The target was the YdaS antitoxin of the YdaST toxin-antitoxin system from Burkholderiales.

Target sequence: MDQFANTVIDRLGGTSAVARICECKPPSVHQWRTDGIPKPRLQFLRVAYPKAFEGLDHLKPAQPVAA

Starting antibody Fv, numbered sequentially along each chain: VH: QVQLPESGPRLVKPSETLSLTCSVSGESVSNSLSMWTWIRQHPGKGLEWIGNIFHKGVTVYSPSLKTRLTISIDTSKNQFYLRLNSATAADTAVYYCARIGGVGSGRDYDYKIMDVWGQGTTVTVSS VL: DIVMTQSPLSLPVTPGEPASISCRSSQSLVDYKGNNDLDWYLQKPGQSPQLLIYLASKRASGVPDRFSGSGSGTYFTLKISRVEAEDVGVYYCMQTVQTLYTFGQGTKVEIK

Predicted complex (target, then binder):
Amino acid sequence: MDQFANTVIDRLGGTSAVARICECKPPSVHQWRTDGIPKPRLQFLRVAYPKAFEGLDHLKPAQPVAA
Amino acid sequence: QVQLPESGPRLVKPSETLSLTCSVSGESVSNSLSMWTWIRQHPGKGLEWIGNIFHKGVTVYSPSLKTRLTISIDTSKNQFYLRLNSATAADTAVYYCARIGGVGSGRDYDYKIMDVWGQGTTVTVSS
Amino acid sequence: DIVMTQSPLSLPVTPGEPASISCRSSQSLVDYKGNNDLDWYLQKPGQSPQLLIYLASKRASGVPDRFSGSGSGTYFTLKISRVEAEDVGVYYCMQTVQTLYTFGQGTKVEIK
């Protein structure tokens, strides 16, 4: 659903891997695939894992839907 | 109540390392939803962001200070630190530490803000 | 880096009258979810800065409703509908859309 979030999560090793990285629960990360990555989590991931974000400008929605 | 007193030497000699401590109470520095930040303000000037540190010790530094700057966390003391090598008179400023904490609904928050600030500590770099 | 430019840099005011401060950014502050990642801070004389507005338009807890923020993209405004003596100090905008944060230069508000 959110192609940007799904790509980042998959590059980082999937839902369970991201949950471990962010110290949160896998169902929360699974929901990010639909709702997008929350800004606090996104800020951390961008700094800690910058390679996961390379080349993704074309996937960002022009107006993401607030859940 | 989260509180963030800054401490450290008020006078630093040129070429030495400027070292400051932010002592955090009311929250763990290892909180995965918080960032910890240093801000400075030169005499009569505006605010300058120095850098952020996340719960796992990952840092982002201002490009102008990056080559001299270290920010670190000690979870056992619940403190985070600023070290600025090779100090010069241009580093004379009031230094603040602050929490970048979550705001919004739910488990992961929608946004982060600098919602708690220390009182600030003046550091003078002079012989 | 995103450069933040405030105008005016100095704003003498008469109590009871409105005040307006602008903040321009060199790049869009819209994040990938469509929010404007722009915050406003006030530093009163002799005090640490305090948050007034976040996400361009949301008032922080305890901030009087005479303060309002607006704008989107690269141009933002903070308005005080009726200035009070306690509102003197330096106002700063700050962007958080990038991992590298930047403040504006500050706008000093003082009584005429």

All structures and binding outcomes were computational estimates, and none was measured.

The predicted effect on affinity of VH p.Tyr111Asp, in CDR-H3, was beneficial. The tyrosine had packed against target Lys39, whereas the aspartate made no lasting contact. Negative charge may have suited this basic patch, though no direct pairing explained the gain. This variant replaced the starting design as the reference.

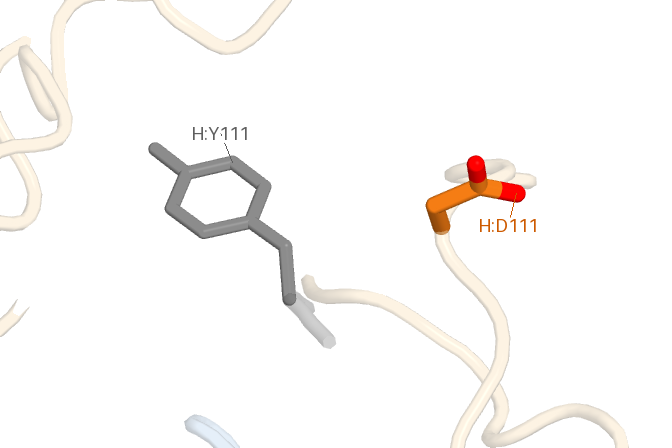
VH p.Tyr111Asp is shown with the old side chain gray and the new orange; target residues, blue elsewhere, are too distant to draw. Here and below, any dashes link polar atoms that lie close in one sampled model; the text counts only contacts that most of the models share.

With the reference as baseline, VH p.Ser32Tyr and p.Leu33Ala (CDR-H1) plus p.Asp108Lys (CDR-H3) lowered predicted affinity. All three positions had touched target Arg41. Tyrosine traded the serine's hydrogen bonds for packing, alanine lost the leucine's contact with the arginine, and lysine gave up a salt bridge. Their individual costs could not be separated.

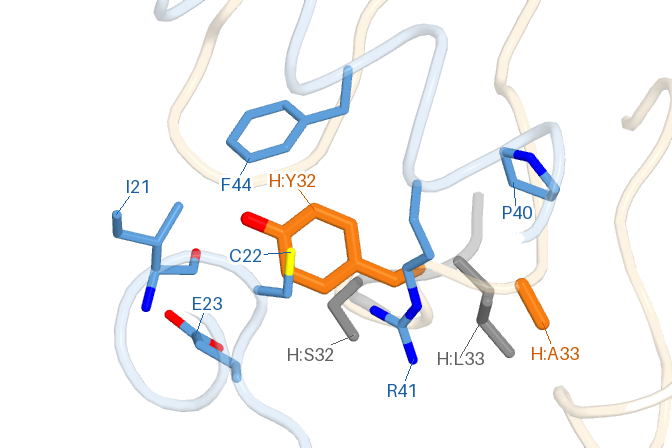
VH p.Ser32Tyr and p.Leu33Ala are shown with target Glu23, Pro40 and Arg41.

VL p.Gln98Arg, in CDR-L3, likely made the binder neither tighter nor looser than the reference. Neither side chain touched the target consistently, and the replacement was dropped.

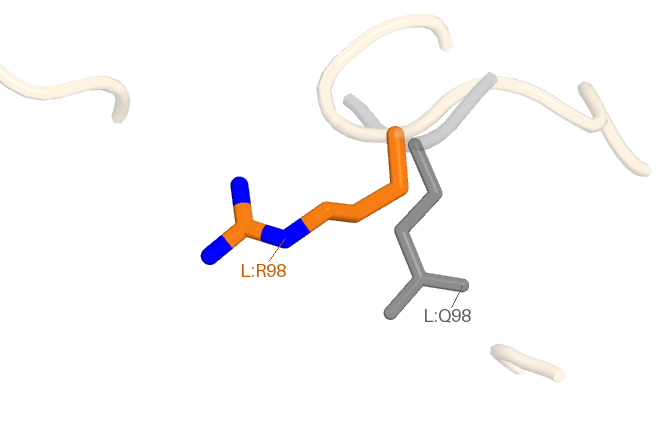
VL p.Gln98Arg is shown, with no target residue within drawing distance.

Relative to the reference, VH p.Lys112Glu in CDR-H3 made a better predicted binder. The lysine had no stable contact, but the glutamate packed against target Lys39 and Pro40. VH Asp111 now formed a salt bridge with that lysine, and VH Tyr109 reached the proline. Reversing the charge plausibly let the loop settle against the basic surface. This variant became the reference.

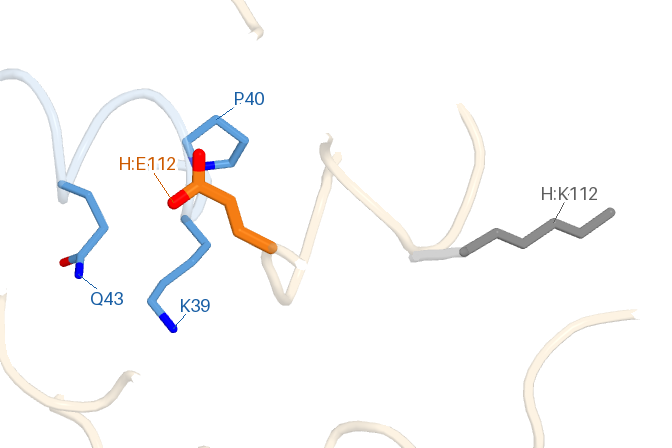
VH p.Lys112Glu is shown with target Lys39, Pro40 and Gln43.

The VL p.Tyr32Met variant, in CDR-L1, was expected to bind about as tightly as the reference. Methionine kept the packing on target Phe4 and exchanged Leu42 and a hydrogen bond to the Ile37 backbone for Leu59 and Lys60. The site seemed to accept another large hydrophobic side chain, but the tyrosine stayed.

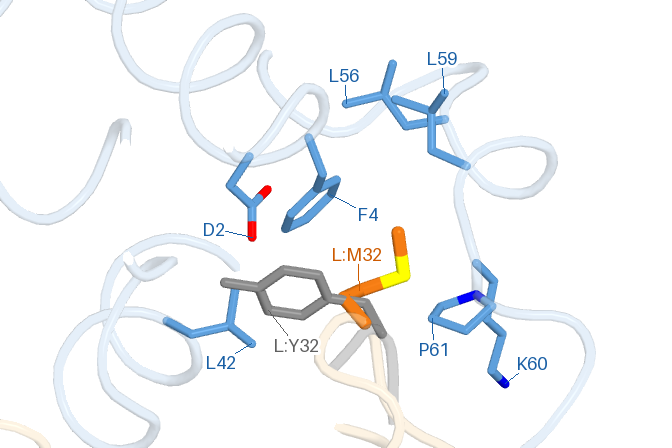
VL p.Tyr32Met is shown with target Phe4, Leu42, Leu59 and Lys60.

Judged against the reference, VL p.Thr96Ser in CDR-L3 conferred no change in predicted binding. Serine preserved both hydrogen bonds to target Lys39, though not the backbone bond to Gln43. The threonine's methyl group appeared dispensable, but the reference was kept.

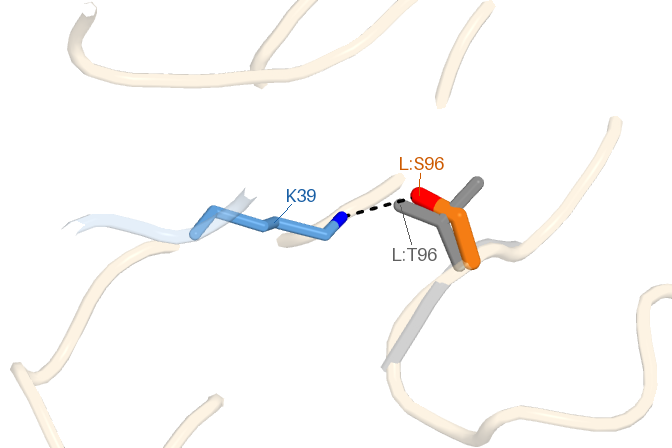
VL p.Thr96Ser is shown with target Lys39.

The computed effect on affinity of VH p.Phe54Leu, in CDR-H2, was strongly detrimental. Phenylalanine had lain across target Gln43, Phe44 and Val47, while leucine missed the valine. VH Ser32 and Leu33 also lost target Arg41. The broad aromatic ring probably seated the neighbouring loops against this helix.

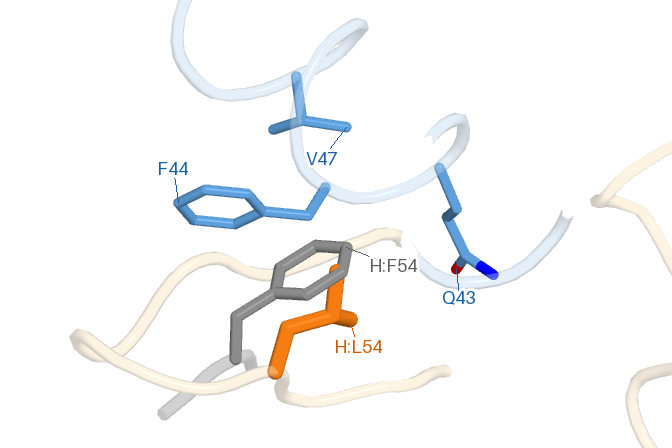
VH p.Phe54Leu is shown with target Gln43, Phe44 and Val47.

Taking the reference as baseline, VH p.Ser30Met (CDR-H1) with p.Asp108Gly and p.Asp110Glu (CDR-H3) raised predicted affinity. Methionine lost the serine's faint contact with target Glu23, and position 110 still only grazed target Lys39. Glycine removed a negative charge that had sat near target Asp35, and VH Glu112 gained packing on target Gln43. No single replacement could be credited, and all three entered the reference.

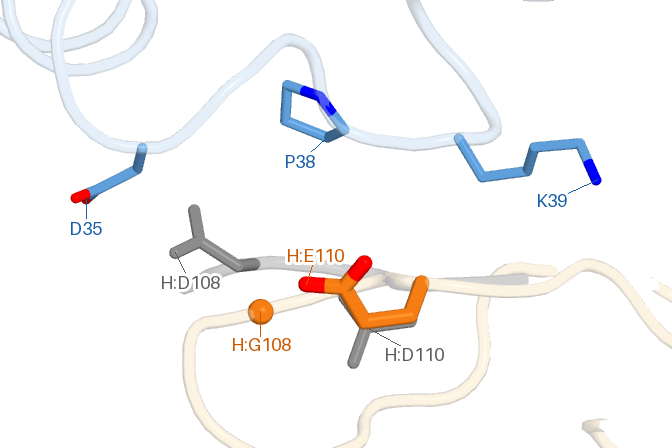
VH p.Asp108Gly and p.Asp110Glu are shown with target Asp35, Pro38 and Lys39.

The reversion VH p.Gly108Asp likely left binding neither tighter nor looser than the reference. Where glycine had made no contact, aspartate packed on target Pro38 and formed a salt bridge with Arg41. However, VH Tyr109 lost its hold on target Lys39 and Pro40. The two arrangements seemed equivalent, so glycine alone probably did not explain the preceding gain, though it was retained.

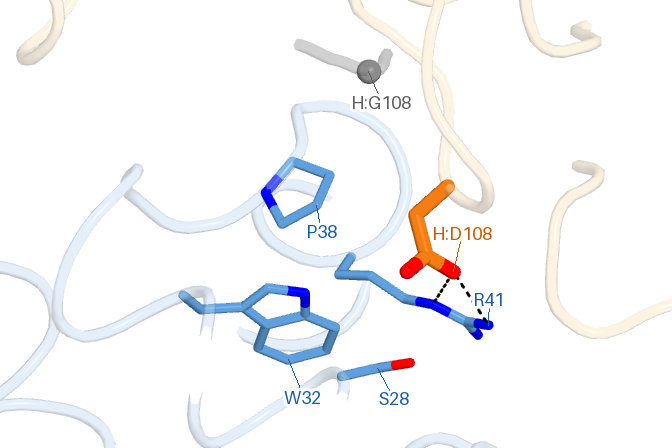
VH p.Gly108Asp is shown with target Pro38 and Arg41.

Relative to the reference, VL p.Thr99Pro in CDR-L3 made a poorer predicted binder. Threonine had packed on target Arg46 and Val47, and proline kept only the valine. VL Tyr32 and Lys33 also lost their hydrogen bonds to the target Ile37 backbone, suggesting that the rigid ring shifted how VL sat.

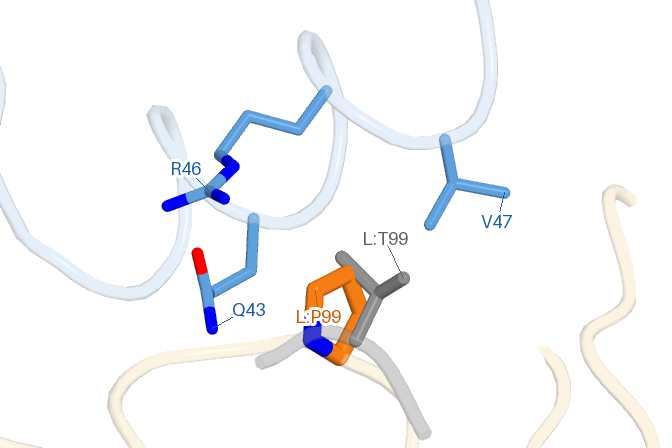
VL p.Thr99Pro is shown with target Gln43, Arg46 and Val47.

The variant combining VL p.Val30Ser, p.Tyr32Asn and p.Asp37Trp, all in CDR-L1, was expected to bind far more weakly than the reference. No reliable pose emerged, so its contacts were unknown. The valine had merely brushed target Gln63, but the tyrosine had packed on Phe4, Leu42 and Lys60, and the aspartate had paired with Lys39. Losing hydrophobic bulk and a salt bridge together was a plausible cause.

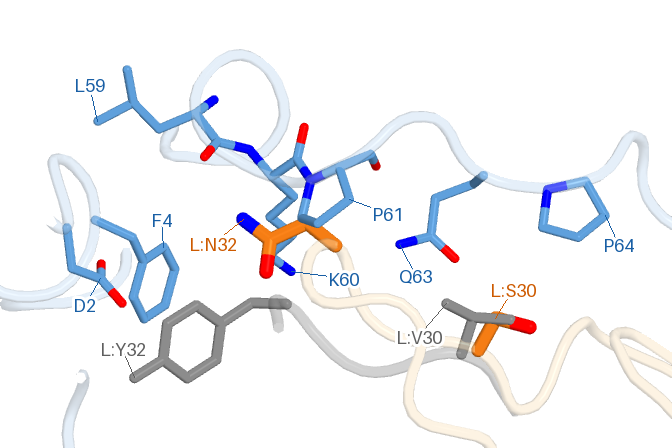
VL p.Tyr32Asn and p.Val30Ser are overlaid on the reference pose with target Phe4, Lys60 and Gln63.

Judged against the reference, VL p.Ser28His in CDR-L1 conferred no change in modelled binding. Unlike serine, histidine packed on and hydrogen-bonded to target Gln63. A contact with this possibly mobile tail seemed worth little, and the serine stayed.

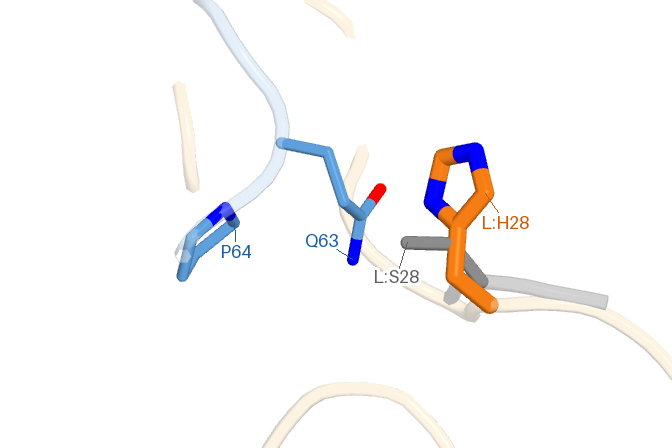
VL p.Ser28His is shown with target Gln63 and Pro64.

For VL p.Val30His, no effect on affinity was expected. Histidine turned the valine's marginal contact into packing on target Gln63 and Pro64, with a backbone hydrogen bond to Lys60. VL Lys33 meanwhile lost its bond to target Ile37, perhaps offsetting this, and the reference stood.

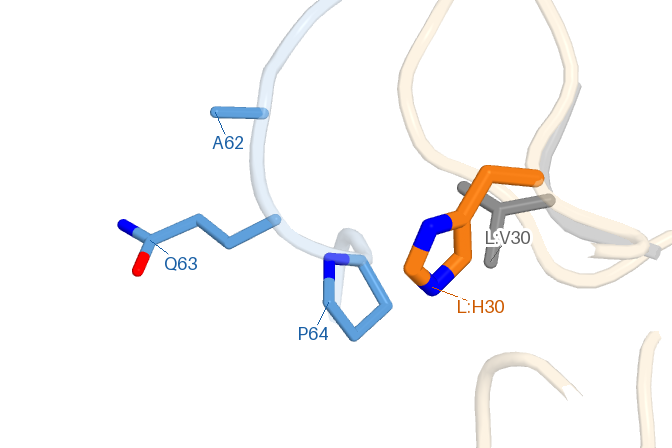
VL p.Val30His is shown with target Gln63 and Pro64.

With the reference as baseline, VH p.Glu110Asp plus VL p.Gln98Arg and p.Thr99Pro sharply lowered predicted affinity. VH position 110 remained marginal. In VL, position 98 lost the backbone hydrogen bond it had by now acquired to target Gln43, and both Pro99 and Val97 lost target Arg46. Proline had been unfavorable alone, and the accompanying replacements apparently compounded the cost.

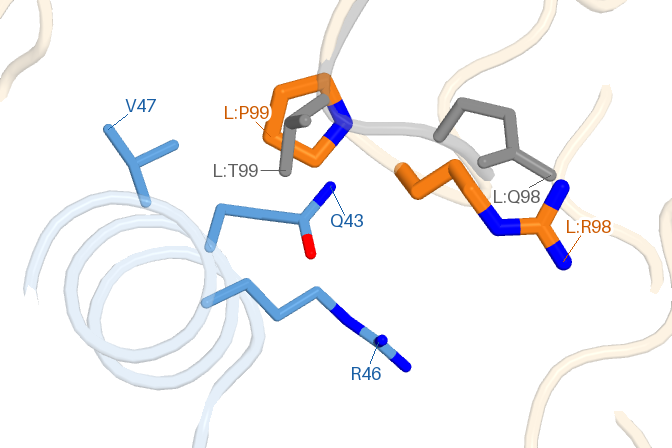
VL p.Thr99Pro and p.Gln98Arg are shown with target Gln43, Arg46 and Val47.

VH p.Ser32Gly likely made the binder neither tighter nor looser than the reference. The glycine backbone took over the serine's hydrogen bonding to target Arg41, which may explain why the side chain was expendable. The replacement was not carried forward.

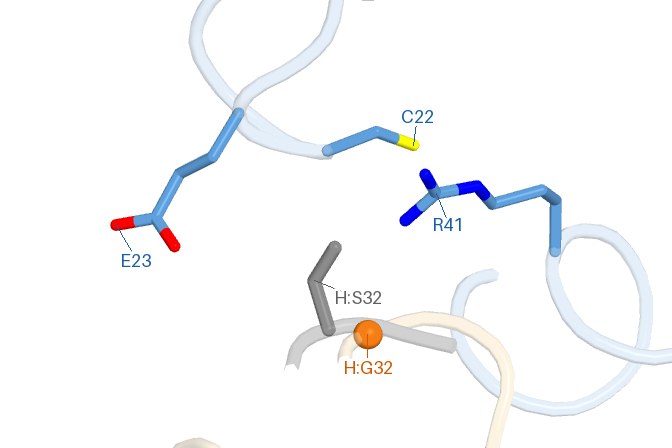
VH p.Ser32Gly is shown with target Cys22, Glu23 and Arg41.

Relative to the reference, VH p.Phe54Tyr and p.Gly108Asp with VL p.Thr96Ser made a poorer predicted binder. Tyrosine still packed on target Phe44 and Val47, but hydrogen-bonded to the Gln43 backbone instead of packing there. Aspartate again gained target Arg41 as VH Tyr109 lost its contacts, and serine kept the threonine's bonds. Those two replacements had each been neutral alone, so the added hydroxyl was suspect, although a combined effect remained possible.

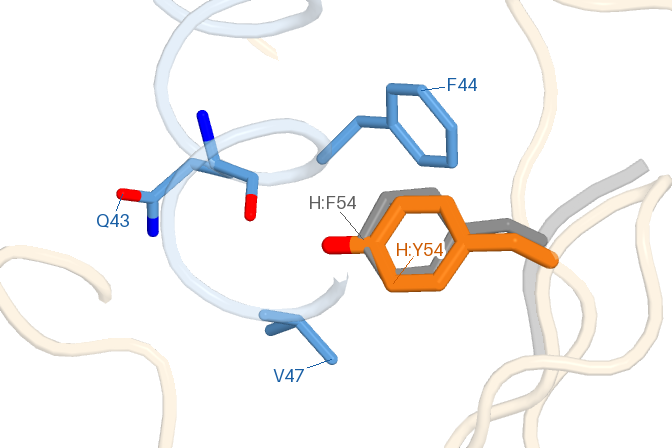
VH p.Phe54Tyr is shown with target Gln43, Phe44 and Val47.

The VH p.Glu110Gln variant was expected to bind about as tightly as the reference. Both side chains only skimmed target Lys39, so charge here seemed unimportant. The reference was unchanged.

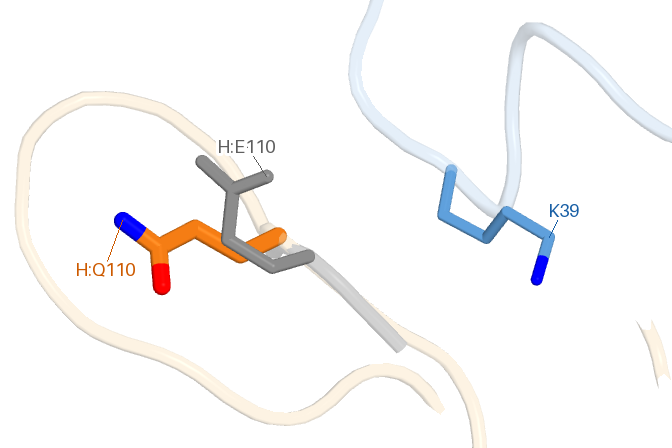
VH p.Glu110Gln is shown with target Lys39.

The best design carried VH p.Ser30Met, p.Asp108Gly, p.Asp110Glu, p.Tyr111Asp and p.Lys112Glu, with VL unaltered. It was predicted to bind far better than the starting design, in a confidently modelled pose.

Final design: VH: QVQLPESGPRLVKPSETLSLTCSVSGESVMNSLSMWTWIRQHPGKGLEWIGNIFHKGVTVYSPSLKTRLTISIDTSKNQFYLRLNSATAADTAVYYCARIGGVGSGRGYEDEIMDVWGQGTTVTVSS VL: DIVMTQSPLSLPVTPGEPASISCRSSQSLVDYKGNNDLDWYLQKPGQSPQLLIYLASKRASGVPDRFSGSGSGTYFTLKISRVEAEDVGVYYCMQTVQTLYTFGQGTKVEIK

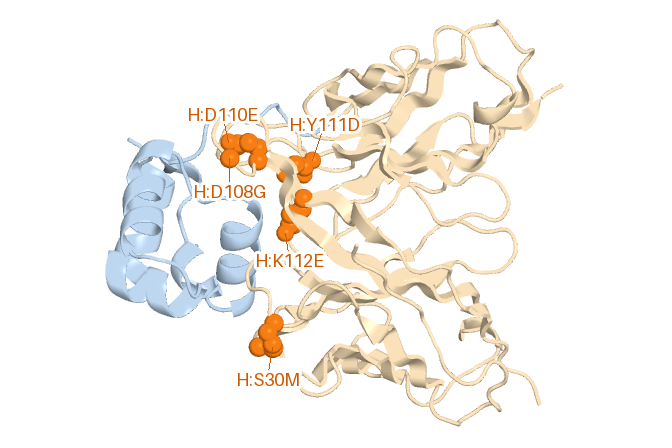
The final complex is shown with the target pale blue, the binder pale orange and the replaced side chains as orange spheres.

Overall, the predictions favored acidic side chains around target Lys39: VH Asp111 and VL Asp37 formed salt bridges, VH Glu112 packed alongside, and a small hydroxyl residue at VL 96 added hydrogen bonds. On target Gln43, Phe44 and Val47, they favored phenylalanine at VH 54, with VL Thr99 covering Arg46 and Val47. A large hydrophobic residue at VL 32 suited target Phe4, and a small one at VH 32, beside VH Leu33, suited target Arg41.

The predictions disfavored leucine at VH 54, possibly tyrosine there too, and proline at VL 99. They also argued against replacing several partners of target Arg41 at once, or stripping CDR-L1 of both its hydrophobic bulk and its salt bridge. Extra contacts with the target's C-terminal tail brought no predicted benefit.